# Redesigning a minibinder against a Nocardioides dioxygenase subunit

The starting design is a 68-residue minibinder that lays two helices across a mostly helical surface of its target, the large terminal subunit of a phenylpropionate dioxygenase-like ring-hydroxylating dioxygenase from Nocardioides. All structures and binding effects here are computational predictions, with no experimental measurement behind them.

Target sequence, possibly a single domain: MAEEANMGVSTLHQWFAGQQNMLPHAAAGFAGIFWEQIAQRVNARGWAGYLPTTHDEVFFLRAWLGFEELARSNDEVGETVRDLWHDVRFWLRCSIGRDLTVYESGGLVILLRGLWESLCSADPIQPELAQSLWAAAYSALREDQDSSQAAA

Starting binder: MREELRERVEFLEEVLDLLAAFIDFAEDFIRSVKDEVSRERLRKNKERLEEAYDAVYEEYEEVKEKLD

Here is the predicted structure of the unmutated complex.
Amino acid sequence: MAEEANMGVSTLHQWFAGQQNMLPHAAAGFAGIFWEQIAQRVNARGWAGYLPTTHDEVFFLRAWLGFEELARSNDEVGETVRDLWHDVRFWLRCSIGRDLTVYESGGLVILLRGLWESLCSADPIQPELAQSLWAAAYSALREDQDSSQAAA
Amino acid sequence: MREELRERVEFLEEVLDLLAAFIDFAEDFIRSVKDEVSRERLRKNKERLEEAYDAVYEEYEEVKEKLD
């Protein structure tokens, strides 16, 4: 991992863990920018846009994962994180183009979180493999839709 | 005592630098977004980061004043 990227995330994490006069305010602001960045990528690249492809995008994803850690011990940050994931679940359903069962939706969330964590880890997944796994999930859910219609 | 204050100032400078980087990114991002509804949402979120920056800056000035 690049030392500079780790230093930025570590500083942010220390600030939020230490004290927080404006912590929920900053968390909400960052979450909104991070969310809009994903929305713009999805608009431009579709399903592939949920994954980062640039150093800056990975940097912002790392910062977001720091907020997710903080959310485990901070209720106001937790509310922001939950609100984001409600929006992401909605967008995933919209991207597929049909209602998803709770199992399908939960599986996509687990896969996306896992890919995000791996892309930011000390031994990251290869970006091409992450994209292939993510694309395979899309194909599988679209294929199931087609099979269900045919069976009718 | 005085060394602890110096360490606090250095830490607050790092926080300010990070928030400034997020704000600078948001400014560039806003310029690149074509949809006005999205631009307005981004402006509101940048404003939240600016308010957090201002709060940290106030603490930074207070601690720095104690050093001279």
């Amino acid at each position: 991992m690049a030392e500079e990227a780790n230093m930025g995330v570590s500083t942010l994490h220390q600030w939020f863990a230490g004290q927080q006069n404006m912590l929920p305010h900053a968390a909400a602001g960052f979450a909104g920018i991070f969310w809009e960045q994903i929305a713009q990528r999805v608009n431009a690249r579709g399903w592939a846009g949920y994954l980062p492809t640039t150093h800056d995008e990975v940097f912002f994803l790392r910062a977001w994962l720091g907020f997710e850690e903080l959310a485990r011990s901070n209720d106001e940050v937790g509310e922001t994180v939950r609100d984001l994931w409600h929006d992401v679940r909605f967008w995933l359903r919209c991207s597929i183009g049909r209602d998803l069962t709770v199992y399908e939706s939960g599986g996509l969330v687990i896969l996306l979180r896992g890919l995000w964590e791996s892309l930011c880890s000390a031994d990251p997944i290869q970006p091409e493999l992450a994209q292939s796994l993510w694309a395979a999930a899309y194909s599988a859910l679209r294929e199931d839709q087609d099979s269900s219609q045919a069976a009718a | 005592m005085r060394e602890e204050l110096r360490e606090r100032v250095e830490f607050l400078e790092e926080v300010l630098d990070l928030l400034a980087a997020f704000i600078d990114f948001a400014e560039d991002f806003i310029r690149s977004v074509k949809d006005e509804v999205s631009r307005e949402r981004l402006r509101k979120n940048k404003e939240r980061l600016e308010e957090a920056y201002d709060a940290v800056y106030e603490e930074y000035e207070e601690v720095k004043e104690k050093l001279d």

On the binder's first helix, F11 and V15 rest against target W15, F22 meets target F30, F59 and F60, and F25 and F29 reach the target stretch from I33 to Q40. On the second helix, S38 and R41 make polar contacts with target E36, N45 and L49 cover target G29, and A52 and A55 lie against target A26 and M22, respectively. Each variant is made from the current lead, the best design so far.

Variant 1. F22M replaces the binder ring that touches target F30, F59 and F60. Predicted affinity is essentially unchanged, and the starting design remains the current lead. Of those partners, methionine keeps only F30, while binder F25 gains target D56 and binder A52 gains target M22. A flexible hydrophobic side chain seems adequate here, perhaps helped by those adjustments.

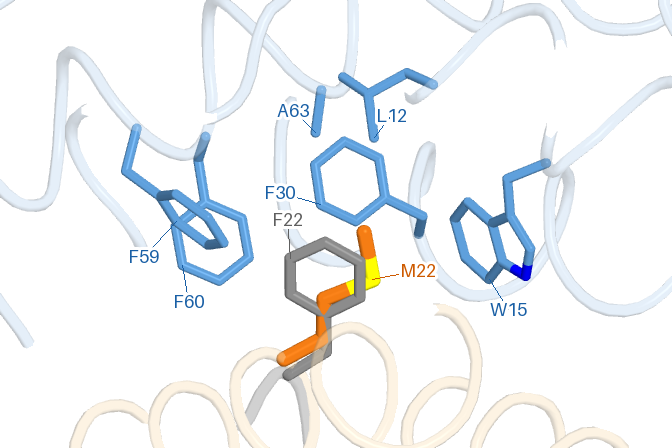
F22M near target F30, F59 and F60, with the old side chain gray, the new one orange and target residues blue. Throughout, dashed lines are the polar contacts of just the one model drawn; a bond that most other predictions lack is treated as absent in the text.

Variant 2. V15I/F25E/R41K alters a valine on target W15, a phenylalanine on target I33 and F60, and an arginine salt-bridged to target E36. The variant ranks about level with the current lead and is not kept. Binder I15 stays on W15, joined by binder L12. Binder E25 retains F60 but sits near the like-charged target D56, and K41 has no stable partner. Gains and losses may cancel, or each change may matter little.

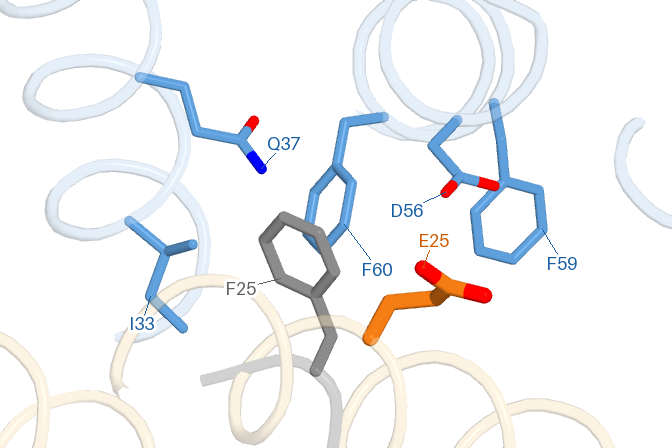
F25E with target I33, Q37, D56 and F60.

Variant 3. L49Y puts tyrosine where the binder's leucine lies against target G29, F30 and I33. The change is predicted to impair binding, so leucine stays. No reliable bound arrangement emerges. Because glycine has no side chain, helices can approach closely at G29, and a large, rigid ring may not fit the gap.

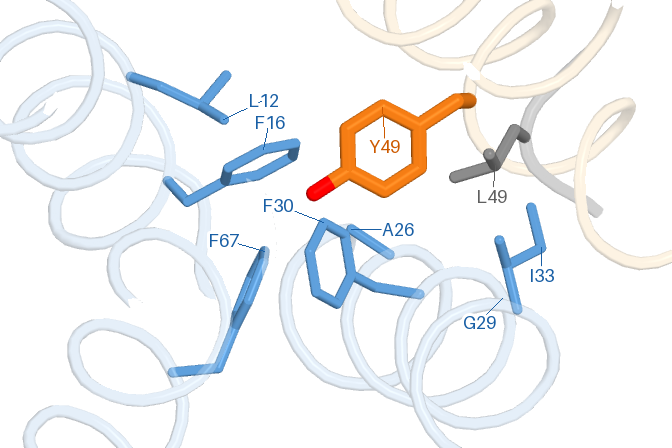
L49Y with target A26, G29, F30 and I33.

Variant 4. E14K/A52E/V56T changes binder residues that graze target T11, rest on target A26 and touch target W15, respectively. Predicted affinity decreases sharply, and the variant is dropped. Its placement is too uncertain to read contacts from. Forcing a charged glutamate into an alanine's space is a plausible cause, though the other changes could contribute.

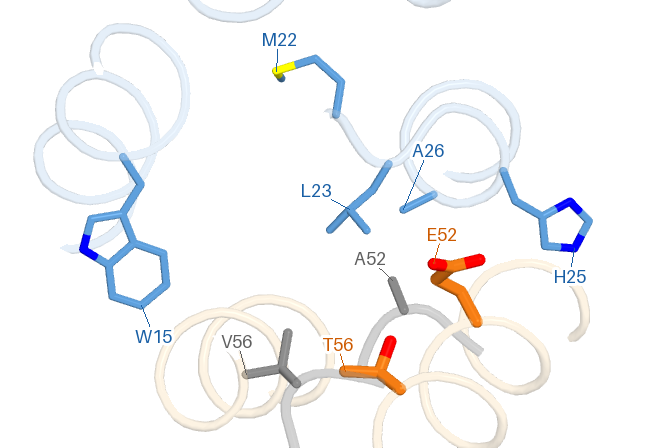
A52E and V56T with target W15, M22, H25 and A26.

Variant 5. V15H swaps the binder valine on target W15 for histidine. This ranks lower, and valine is retained. The complex cannot be modelled with confidence, but since isoleucine was tolerated in variant 2, the site probably prefers an aliphatic side chain to a polar ring.

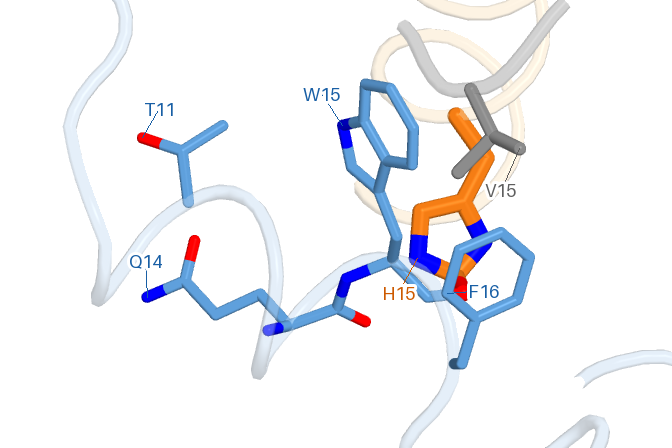
V15H with target T11, Q14, W15 and F16.

Variant 6. A21I enlarges a binder alanine that has no consistent contact with the target. Predicted affinity increases, making this the current lead. Isoleucine just brushes target F59. It may extend the hydrophobic face toward that ring, although so light a touch does not fully explain the gain.

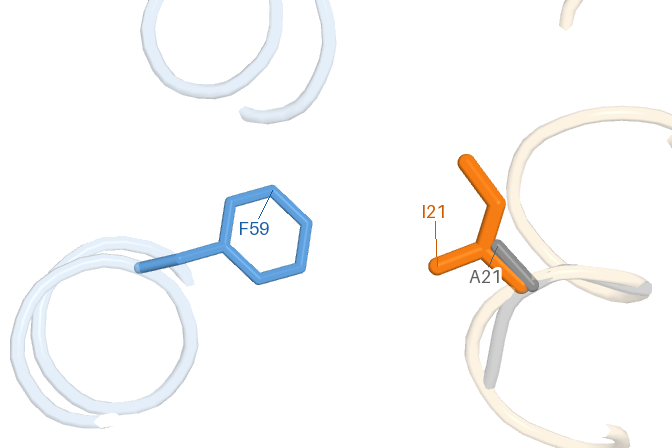
A21I beside target F59.

Variant 7. S38R replaces the binder serine that hydrogen-bonds to target E36. The change is predicted to stabilize the complex greatly and is carried forward. Arginine forms a salt bridge with E36, and its reach and positive charge probably suit that carboxylate better than a short hydroxyl does. Distant contacts shift too: binder E14 and V15 settle against target T11, while binder N45 loses target G32 and binder A55 loses target M22.

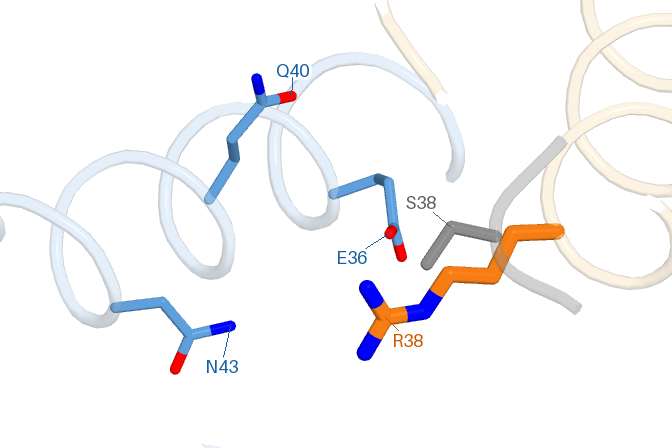
S38R with target E36, Q40 and N43.

Variant 8. F29L shrinks the binder side chain spanning target E36, Q37 and Q40. The variant ranks lower and is set aside. Leucine touches target I33 and E36, giving up Q37 and Q40. Binder F25 picks up target I33 and Q37, and binder S32 hydrogen-bonds to Q40, but these apparently do not make up for the broad ring.

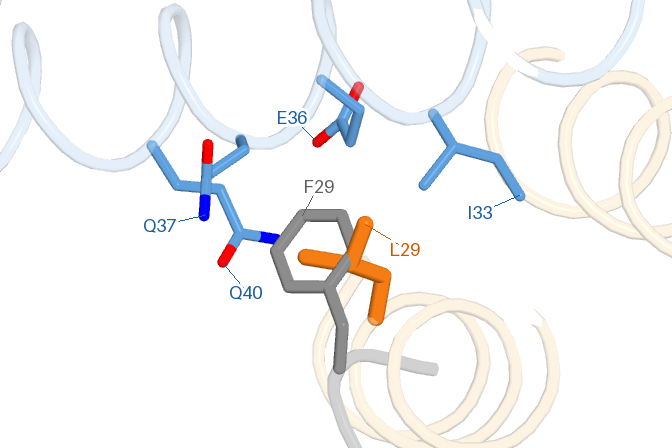
F29L with target I33, E36, Q37 and Q40.

Variant 9. F29L/N45A/E51K combines that same change with replacements of the asparagine on target G29 and I33 and the glutamate hydrogen-bonded to target H25. Together they are predicted to improve binding, and all three enter the current lead. Binder L29 again touches I33 and E36, A45 sits on G29, and K51 lies along target M22 and H25. Since F29L alone ranked lower, the benefit presumably comes from N45A, E51K or both. Alanine may fit more snugly over glycine, and lysine's long chain may add useful packing.

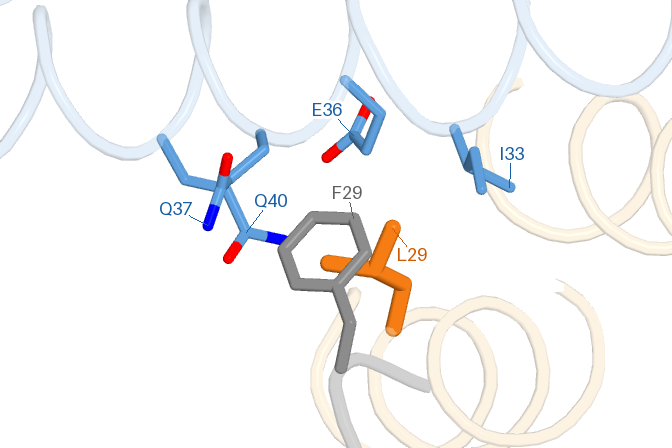
F29L in the combined variant, with target I33, E36, Q37 and Q40.

Variant 10. F11Y/R48Q/E59K changes a ring on target T11, Q14 and W15, an arginine that touches target H25 and A28 and salt-bridges to target E76, and a glutamate hydrogen-bonded to W15. The combination is predicted to destabilize the complex severely and is discarded. Binder Y11 keeps only W15, Q48 retains a hydrogen bond to H25 but loses A28 and E76, and K59 finds no lasting partner. Binder V15 and L19 also leave target L12. The cost may be spread over several of these losses.

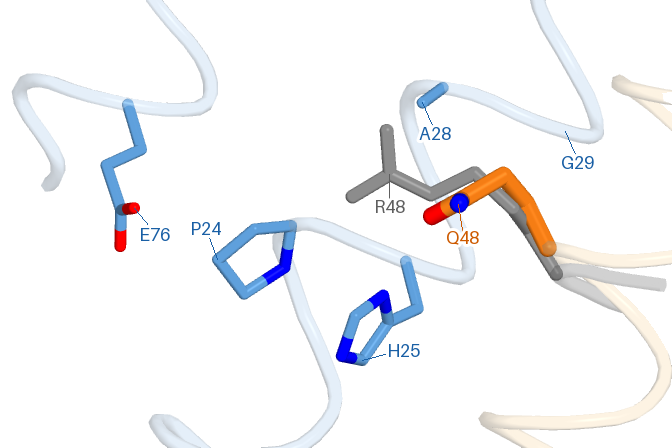
R48Q with target H25, A28, G29 and E76.

Variant 11. E14N/F25E/A55I replaces a glutamate on target T11, a phenylalanine on target I33, Q37 and F60, and an alanine on target M22. It ranks higher and becomes the current lead. Binder N14 makes no steady contact, E25 keeps the ring's partners and adds a hydrogen bond to Q37, and I55 covers target N21 as well as M22. Binder I21 also settles onto target F59. The hydrogen bond and the larger hydrophobic side chain at 55 are both plausible contributors, but neither is isolated, and F25E was also part of the neutral variant 2.

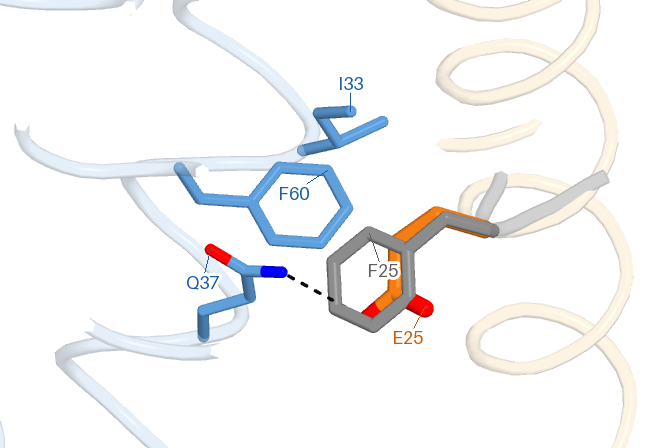
F25E with target I33, Q37 and F60.

Variant 12. A45L enlarges the binder alanine lying over target G29 and G32. Predicted affinity decreases steeply, so alanine stays. Leucine touches the same glycines, but binder L42 loses target I33 and binder A52 loses target H25. The likely explanation is that extra bulk props the helices apart, at the expense of contacts on either side.

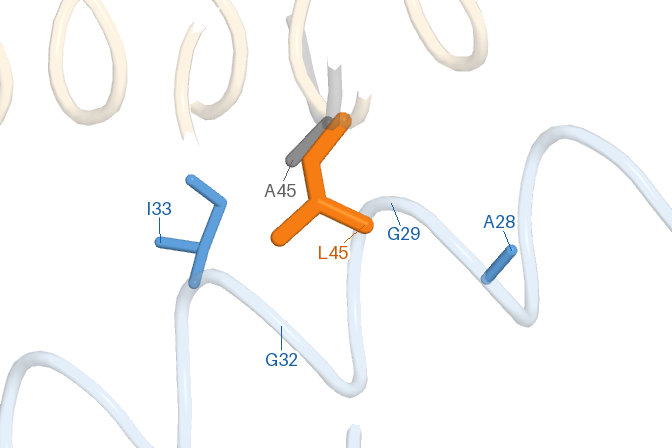
A45L with target A28, G29, G32 and I33.

Variant 13. V15I, now on its own, adds a carbon to the binder side chain on target W15. Predicted binding holds steady, and the current lead keeps valine. Isoleucine touches W15 and also reaches target Q19, which suggests there is spare room here but little reward for filling it.

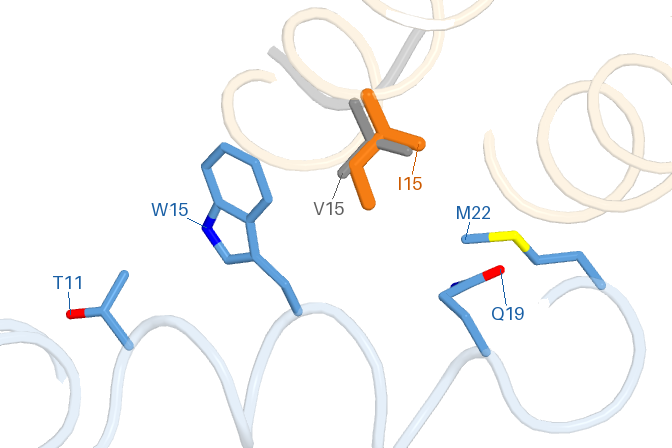
V15I with target T11, W15, Q19 and M22.

Variant 14. L29Q/R38Y/L49V alters the leucine on target I33, E36 and Q37, the arginine paired with E36, and the leucine on target G29. The variant ranks far lower and is rejected. With no dependable model of the complex, only general chemistry offers a reason: position 29 becomes polar, 38 loses its charge, and 49 gets a shorter residue less suited to helices. Any of these could matter.

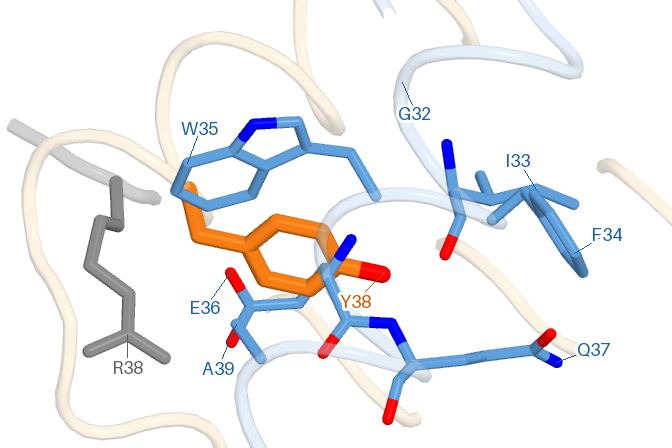
R38Y, with the variant laid onto the earlier design's pose, near target W35, E36 and A39.

Variant 15. I55Q puts a polar amide in place of the binder isoleucine on target N21 and M22. It is predicted to impair binding and is not adopted. Glutamine touches target W15 and M22, and although some contacts appear elsewhere, binder A52 loses target H25 and A26. A hydrophobic residue at 55 may seat this end of the helix better.

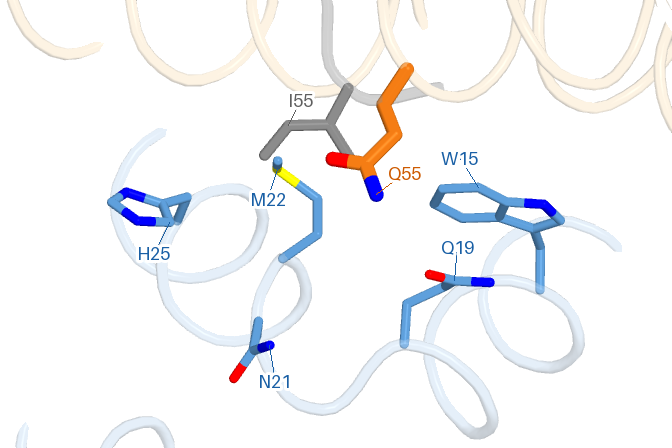
I55Q with target W15, N21, M22 and H25.

Variant 16. V15M/L29V/R38Y changes the valine on target W15, the leucine on target I33, E36 and Q37, and the arginine bridging to E36. A large decrease in predicted affinity follows, leaving the current lead in place. Binder M15 trades W15 for target M22, V29 reaches only E36, and Y38 has no consistent partner. Both variants containing R38Y fare poorly, which fits an important salt bridge, though neither tests that change alone.

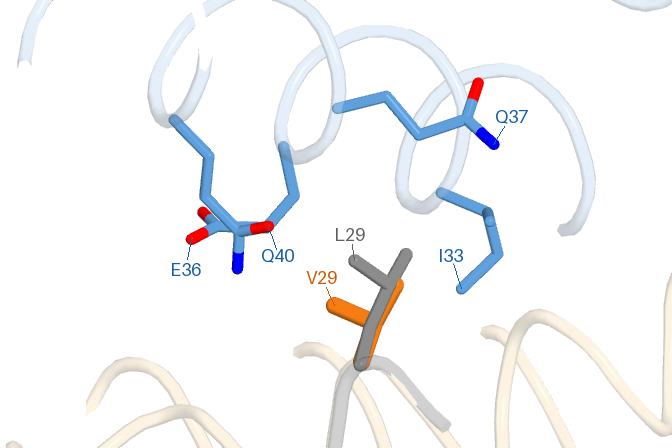
L29V with target I33, E36, Q37 and Q40.

Variant 17. A26I/R48S/L49N replaces a binder alanine that grazes target I33, the arginine hydrogen-bonded to target H25, and the leucine on target G29. These changes are predicted to destabilize the complex strongly, and none is kept. Binder I26 now rests on I33, but binder E25 and L42 both lose that residue. Binder S48 touches target H25 and A28 without the hydrogen bond, and N49 stays on G29. Crowding around I33, the missing bond and a polar amide in a close-packed spot are all possible causes.

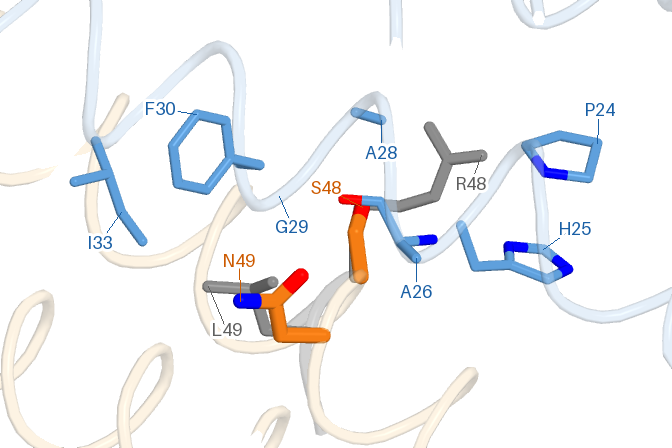
R48S and L49N with target H25, A28, G29 and I33.

The best design overall is variant 11, which carries E14N/A21I/F25E/F29L/S38R/N45A/E51K/A55I. It ranks far higher than the starting design, and its interface is predicted with confidence.

Final binder: MREELRERVEFLENVLDLLAIFIDEAEDLIRSVKDEVRRERLRKAKERLEKAYDIVYEEYEEVKEKLD

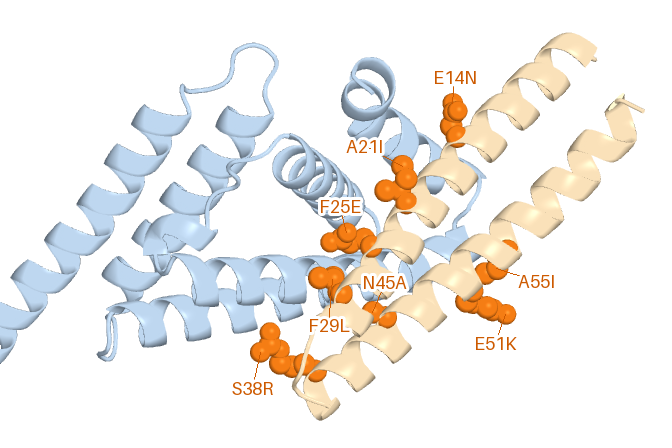
The final complex, with the target pale blue, the binder pale orange and side chains that differ from the start shown as orange spheres.

Against this target, the predictions favor a largely hydrophobic binder face with a few well-placed polar partners. The clearest single gain comes from arginine at binder position 38, opposite target E36. Position 45 should stay small over target G29 and G32, with leucine nearby at 49. Hydrophobic side chains suit position 15 (valine or isoleucine on target W15), positions 21 and 22 (isoleucine, then phenylalanine or methionine, by the target's F30, F59 and F60 cluster) and position 55 (isoleucine on target N21 and M22). At 29, phenylalanine outranks leucine in the only direct comparison, even though the final design carries leucine.

Support is weaker, coming only from combined changes, for binder E25 against target Q37, binder R48 and K51 against target H25, and binder A52 against target A26. The predictions argue against leucine-sized bulk at 45, tyrosine at 49, histidine at 15 and glutamine at 55. More tentatively, they discourage a charge at 52, polar residues at 29 or 49, and giving up the arginine at either 38 or 48.